# Editing a minibinder against a Bacillaceae sporulation protein

The target is a sporulation protein from Bacillaceae, possibly a single domain of it: MFKKCLHLLKIGSTNVDLVLDAYEYKSGELVTGYFEIKGGKLNQKIKRLECDLILKDTNTKKKQGIESATTILMTKTINSSEVTKIPFKYIIPTELQSTSKDFIYLFQTKIIFHDNLRDMDYDEIKICS

The starting minibinder, our first reference: QDAEERYQALIALAQKLEEYARENLGEQVIFTPEPEAENEEEAVEDIYYLIAEFILVILEKLQ

Structure prediction before any mutation:
């Protein structure tokens, strides 16, 4: 749904997506997967990737950062139509509450380019005790 | 060559910065320099810019 604004998001922009090996975890568990970066219409130089663990209140819809999961500093130029994958791993904090009907956990992934353009993606996960 | 020595020193510094962030700040920050730089001087410049970016990222997280 968030990616349905295609005319605005597709003009010269590179896409990022986080692909996880699983979407349900226990606190303290290792999350593994990869970032998939697909080149847009123009070549773009990547400055960094940021991935944050976010808490979203299901009633108010407010999002609040829990912590940074990873920051990847890079100098790669991604070419038009190129696809590249970057490993992701992150250990879920041990003190987190299990997912409930009142809140959900998201990974928020941002790709930042040298020209200050950005792309963003959200991926929901479930934390069980 | 002088560029090669500088590159290796900067790579070693980057590794220490990664370790410092993880151990002292609880932050996972990973350096991924361009593997196919055209020459040694460009490789040095690339890692130099990544170290500068690391500093800016960390300062932003500390505020």
């Amino acid at each position: 749904m968030f990616k349905k604004c295609l005319h605005l998001l597709k003009i010269g922009s590179t896409n990022v997506d986080l692909v996880l090996d699983a979407y349900e975890y226990k606190s303290g568990e290792l999350v593994t997967g990869y970032f998939e970066i697909k080149g847009g219409k123009l070549n773009q130089k990547i400055k960094r990737l940021e991935c944050d663990l976010i808490l979203k209140d299901t009633n108010t819809k407010k999002k609040q950062g829990i912590e940074s999961a990873t920051t990847i500093l890079m100098t790669k130029t991604i070419n038009s139509s190129e696809v590249t994958k970057i490993p992701f791993k992150y250990i879920i904090p041990t003190e987190l509450q299990s997912t409930s009907k009142d809140f959900i956990y998201l990974f928020q992934t941002k790709i930042i380019f040298h020209d200050n353009l950005r792309d963003m993606d959200y991926d929901e996960i479930k934390i069980c005790s | 060559q002088d560029a090669e020595e500088r590159y290796q020193a900067l790579i070693a510094l980057a590794q220490k910065l990664e370790e410092y962030a993880r151990e002292n700040l609880g932050e996972q920050v990973i350096f991924t320099p361009e593997p196919e730089a055209e020459n040694e001087e460009e490789a040095v410049e690339d890692i130099y810019y990544l170290i500068a970016e690391f500093i800016l990222v960390i300062l932003e997280k500390l505020q």

All structures and effects on binding here are a prediction model's presumably sensible guesses, and none has been measured.

1. E34->L + F54->Y. The binder's loop residue E34 hydrogen-bonds through its backbone to target T75, while F54, in helix 2, rests against target L73. By the model, this mutant is far less likely to bind, and the reference stays. It cannot be placed reliably on the target, so there are no new contacts to read. A greasy leucine may suit this polar spot poorly, but the edits are not separated.

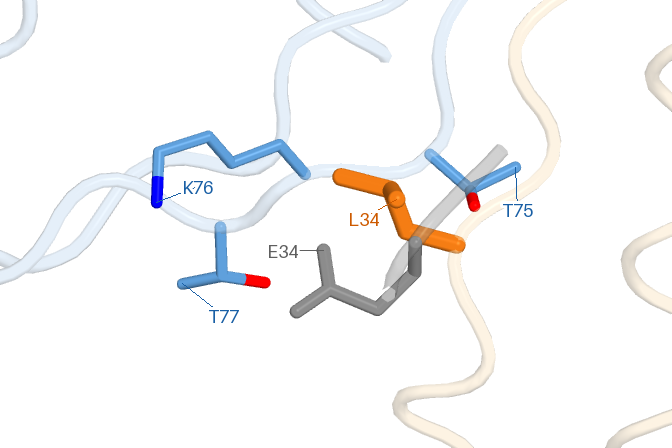
E34->L near target T75, K76 and T77, with the old side chain gray, the new one orange and target residues blue. The close-ups each come from a single predicted structure, whose polar contacts are dashed; only those that persist from model to model count as bonds in the text.

2. V29->I + E34->N + E36->D. V29, on the binder's strand, lies against target T71 and L73; E34 bonds to target T75, and loop residue E36 has no lasting partner. Predicted affinity rises, making this the reference. I29 keeps the same neighbors, N34 touches target T75 and hydrogen-bonds to its backbone, and D36 forms a salt bridge with target K76. Binder Y49 gains a hydrogen bond to target H114, though binder D46 and K61 lose contacts. Better anchoring of the loop is a plausible reason.

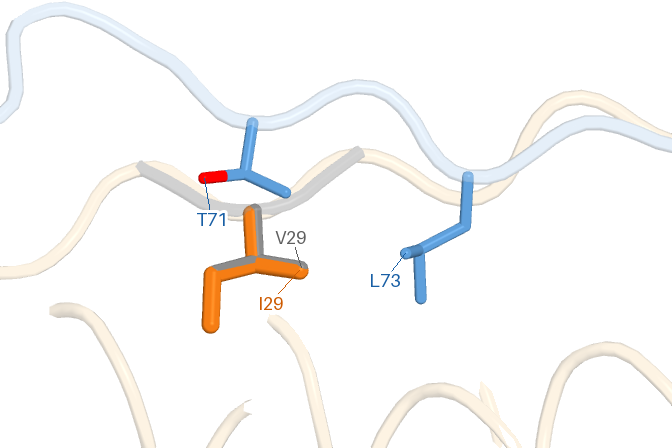
V29->I beside target T71 and L73.

3. Q28->L + L50->V + E53->Q. Q28, just before the strand, hydrogen-bonds to target A69, T70, T71 and K89. In helix 2, L50 covers target L73, M74 and T75, while E53 leans on target K47 and pairs with R48. The combination is computed to be strongly unfavorable and is dropped. No dependable complex emerges. Removing an amide, shortening a hydrophobic side chain and neutralizing a charge could each contribute.

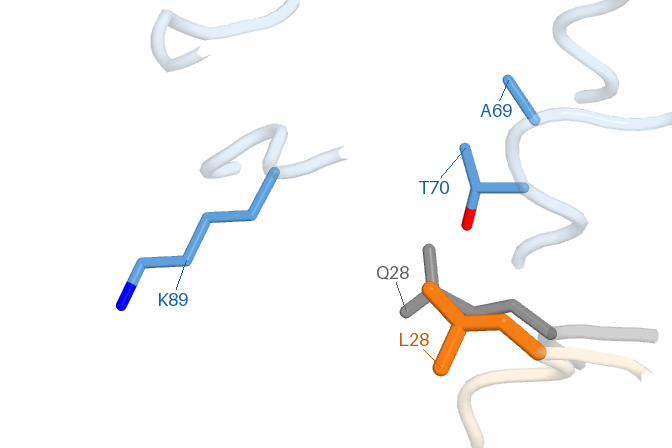
Q28->L with target A69, T70 and K89.

4. I29->R + Y49->D. I29 sits against target T71 and L73, and Y49, in helix 2, touches target T75 and hydrogen-bonds to H114. Predicted affinity falls sharply, so neither edit is kept. The model finds no convincing way to dock the mutant. One suspect is the arginine, which puts a long, charged side chain where a compact hydrophobic one covered the target's leucine, although losing the tyrosine may also matter.

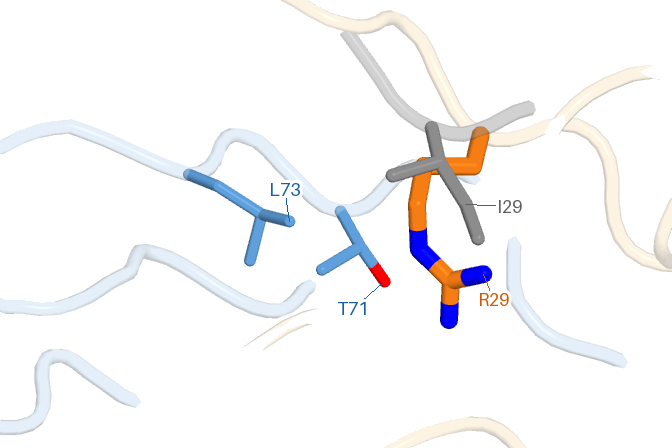
I29->R next to target T71 and L73.

5. T32->Y + D46->L + Y49->H + L50->Y. T32, just past the strand, pairs backbones with target L73. In helix 2, D46 grazes target T75, Y49 meets target T75 and H114, and L50 covers target L73 through T75. These edits are expected to hurt badly, and the reference stands. Without a trustworthy placement the cause is unclear, but the bulkier side chains may crowd the region where the two backbones meet.

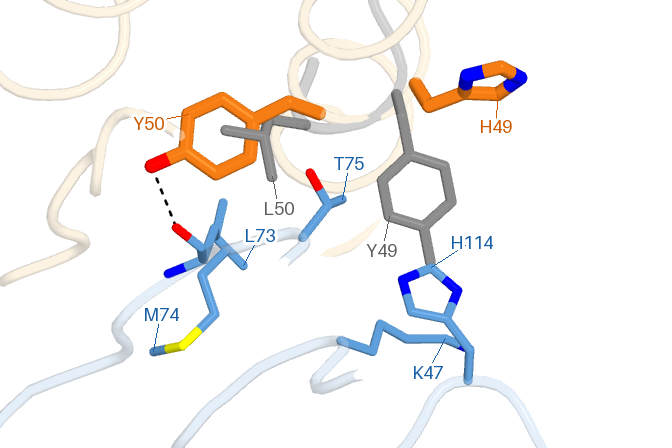
L50->Y + Y49->H among target K47, L73, M74, T75 and H114.

6. D2->T + L50->M. D2, near the binder's N terminus, makes no regular contact, whereas L50 lies over target L73, M74 and T75. The model rates this mutant more likely to bind, and it becomes the reference. M50 covers the same patch. Binder I30 now touches target I72, and binder T32 and D46 add hydrogen bonds to target L73 and T75 respectively, while binder Y49 lets go of target H114 and loosens from T75. Flexible methionine may let the surfaces settle together, though its effect is not isolated.

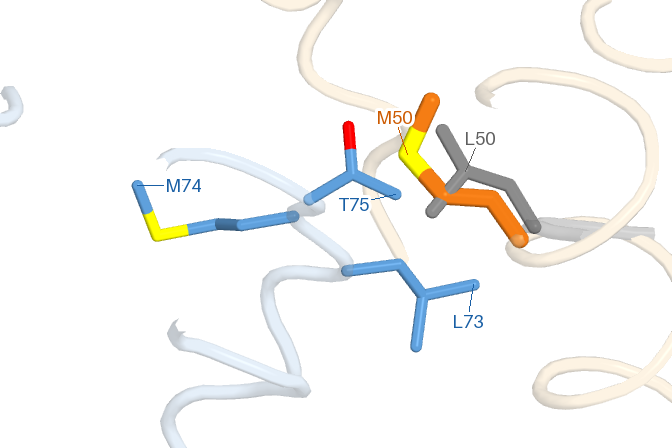
L50->M over target L73, M74 and T75.

7. Q28->P + T32->N + D46->G + Y49->E. Q28 hydrogen-bonds to target A69, T70, T71 and K89, T32 to target L73, and D46 to target T75, which Y49 only brushes. The set is computed to be favorable and gives a new reference. P28 nestles against target S68, A69 and T70, keeping the backbone bond to T71. N32 touches target I72 and stays paired with L73, G46 hardly reaches the target, and E49 meets target T75 and forms a salt bridge with K45. The new packing and charge pairing apparently outweigh the lost side-chain hydrogen bonds, and proline may also stiffen the entry to the strand.

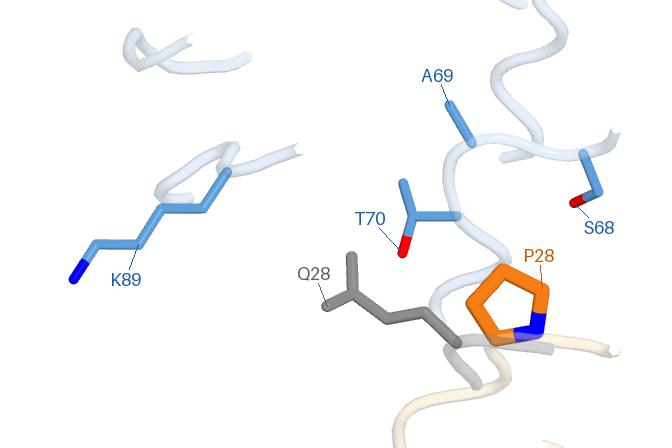
Q28->P with target S68, A69, T70 and K89.

8. N34->D + E53->D. In the loop, N34 now leans on target K76; in helix 2, E53 touches target K47 and L73 and pairs with R48. Predicted affinity is about unchanged, so the reference stays. D34 still meets target K76, and the shorter D53 still reaches target R48, suggesting that either acid can serve there. Binder D36 loses its bridge to target K76 but also escapes the like charge of E82, changes that may offset each other.

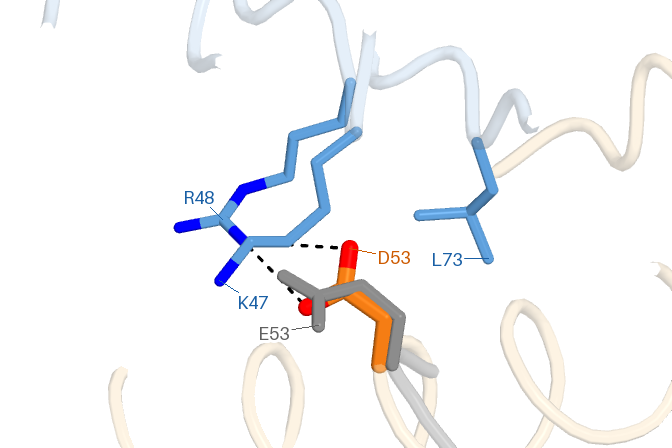
E53->D facing target K47, R48 and L73.

9. P28->T + F31->P + N34->Y. P28 fits against target S68 through T70, strand residue F31 against target L73, and N34 against target K76. Binding becomes much less likely in the model, and the edits are discarded. No reliable arrangement is found. Proline lacks a backbone NH and tends to disrupt strands, so at position 31 it could spoil the pairing as well as remove an aromatic contact. The other edits may share the blame.

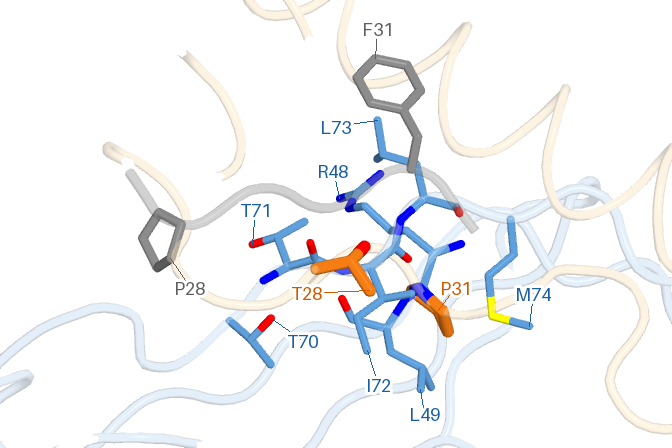
P28->T + F31->P laid onto the earlier design's pose, near target R48, L49 and T70 through M74.

10. E27->L + E40->A + E53->D. Loop residue E27 skims target S68, E40 in helix 2 has no consistent contact, and E53 meets target K47, R48 and L73. Together the edits are expected to help, and this mutant takes over as the reference. Neither L27 nor A40 holds on to the target, and D53 keeps its predecessor's contacts. Binder V57 gains target T71 and binder K61 bridges to target D52, though binder E60 nears the like-charged target E50. The helix may sit a little differently, but E53->D also appeared in the neutral mutant 8, and the contacts do not identify the cause.

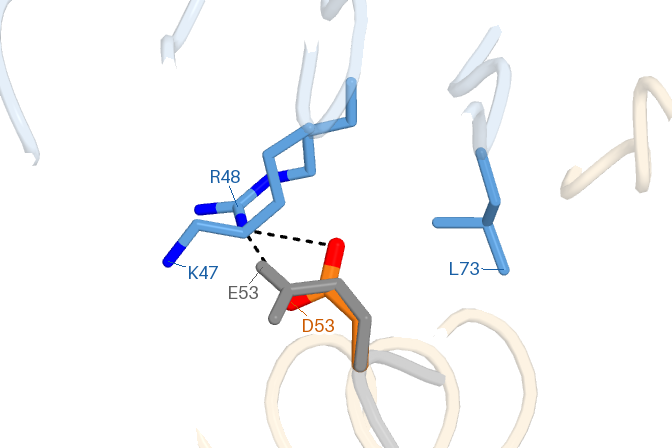
E53->D alongside target K47, R48 and L73.

11. N34->Y + M50->G. N34 touches target K76, and M50 lies on target L73 and M74. Predicted affinity drops steeply, leaving the reference in place. Y34 shifts to target T75, G50 scarcely reaches target L73, and binder N32 and D53 lose their packing against target I72 and L73. Glycine probably leaves a hollow over the hydrophobic patch and may weaken the helix, though the tyrosine could carry its own cost.

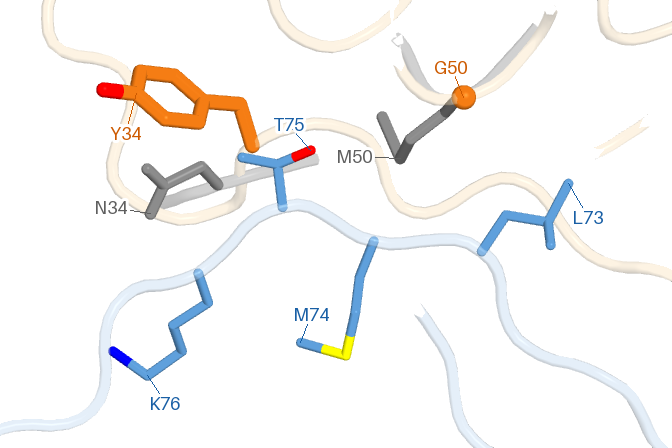
M50->G + N34->Y around target L73, M74, T75 and K76.

12. F31->A + F54->L. Both phenylalanines press on target L73, one from the strand and one from helix 2. This pair is computed to be highly unfavorable and is not carried forward. L54 still contacts that leucine, but A31 only grazes it, and binder N32, N34 and E49 all lose packing. Smaller side chains likely leave target L73 poorly enclosed, reducing the benefit of burying it away from water.

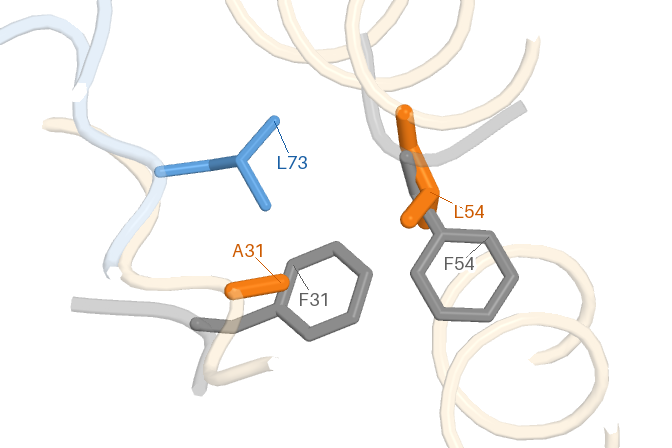
F54->L + F31->A around target L73.

13. N34->D + E49->Y + D53->N. N34 rests on target K76, while E49 and D53 form salt bridges with target K45 and R48 respectively. The mutant is less likely to bind, by the model, and is set aside. Y49 touches target K47 and hydrogen-bonds to H114, N53 holds target R48 with a hydrogen bond, and D34 makes only glancing contact. Binder D36 also loses its bridge to target K76. The combined loss of charge pairing is the likely cost.

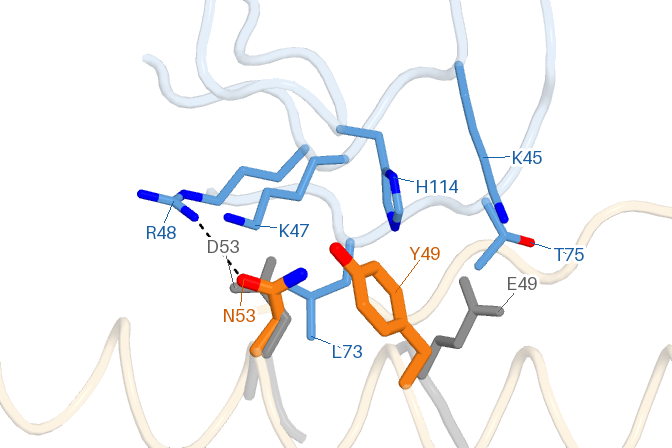
D53->N + E49->Y with target K45, K47, R48 and H114.

14. N32->L + F54->Y. N32 touches target I72 and pairs backbones with L73, the leucine that binder F54 also covers. The computed effect is roughly neutral, so the reference is retained. L32 keeps the backbone bond and spreads across target I72, M74 and I86, while Y54 stays on target L73. Binder I29 slips off target T71. Both positions seem to tolerate these side chains, but the contacts do not explain why the wider hydrophobic coverage brings no gain.

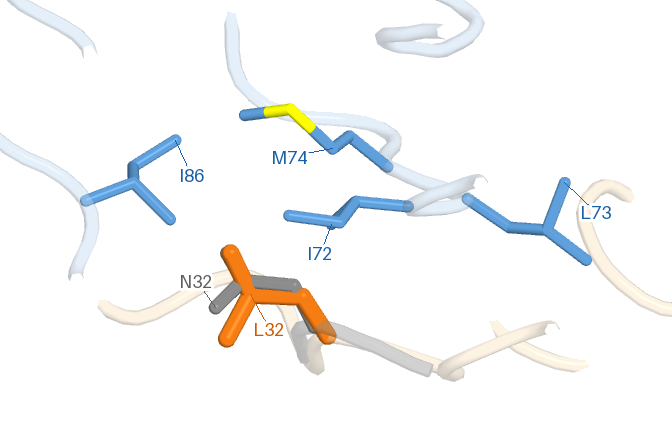
N32->L among target I72, L73, M74 and I86.

15. P28->E + N34->D + K61->A. P28 lies along target S68, A69 and T70, N34 meets target K76, and K61, late in helix 2, pairs with target D52. Predicted affinity falls, and the edits are left behind. E28 retains only target T70 and the backbone bond to T71, D34 stays by target K76, and A61 loses touch. Since N34->D was tolerated in mutant 8, the lost proline packing and salt bridge are the likelier causes.

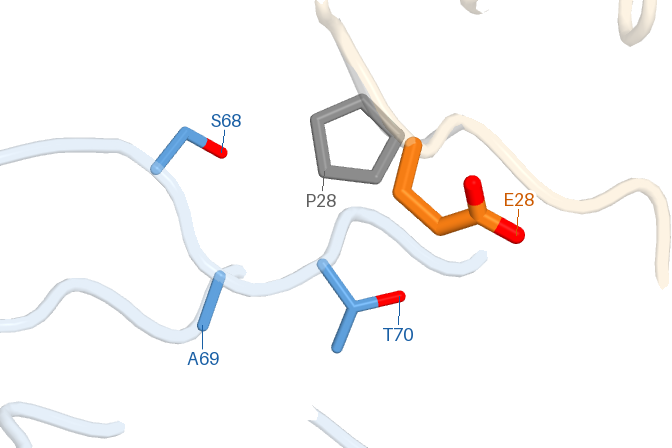
P28->E beside target S68, A69 and T70.

16. I30->L + D53->N + F54->Y + V57->Y. Strand residue I30 pairs backbones with target T71 and L73. In helix 2, D53 bridges to target R48, F54 covers target L73, and V57 touches target R48 and T71. The model sees little difference overall, and the reference holds. L30 keeps the pairing and adds target I72, N53 hydrogen-bonds to target R48 and the backbone of K47, and Y54 remains on target L73. Y57 adds target E50 and a hydrogen bond to T71. These gains may balance the salt bridges lost at binder positions 53 and 61.

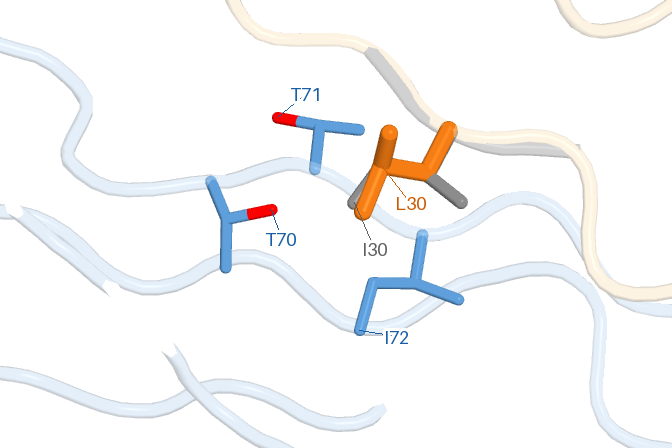
I30->L next to target T70, I72 and T71.

The best design overall is mutant 10, which accumulates the edits of mutants 2, 6, 7 and 10 and is predicted to be far more likely to bind than the start: QTAEERYQALIALAQKLEEYARENLGLPIIFNPNPDAENAEEAVEGIYEMIADFILVILEKLQ

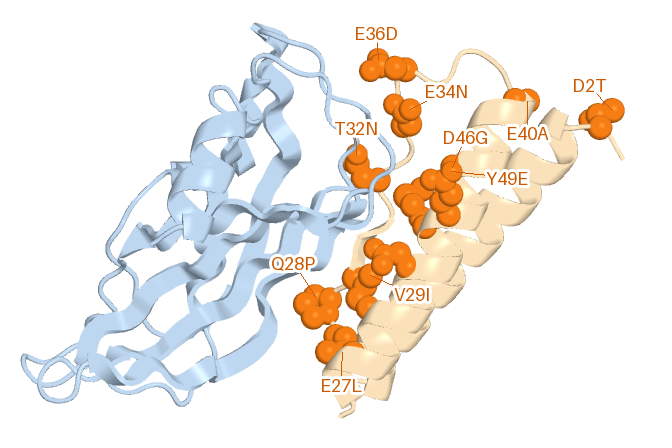
The whole final complex, with the target pale blue, the binder pale orange and side chains that differ from the start as orange spheres.

The predictions favor a binder whose backbone at positions 28, 30 and 32 pairs with the target strand at T71 and L73. Around that pairing, they favor enclosing target L73 with hydrophobic side chains: isoleucine or valine at binder position 29, phenylalanine at 31, methionine at 50, and phenylalanine or tyrosine at 54. Proline suits position 28, ahead of the strand, and a small polar residue suits 34.

At the rim, the model prefers complementary charges: acids at binder positions 36, 49, 53 and 60 facing target K76, K45 and R48, and lysine at 61 facing target D52. Asparagine at 53 appears tolerable when other contacts compensate.

The predictions argue against a charge at binder position 29, proline or alanine at 31, glycine or tyrosine at 50, large hydrophobic residues at 34, and giving up salt bridges without enough in return. Each of these was tried alongside other edits, so the warnings are inferences from combinations.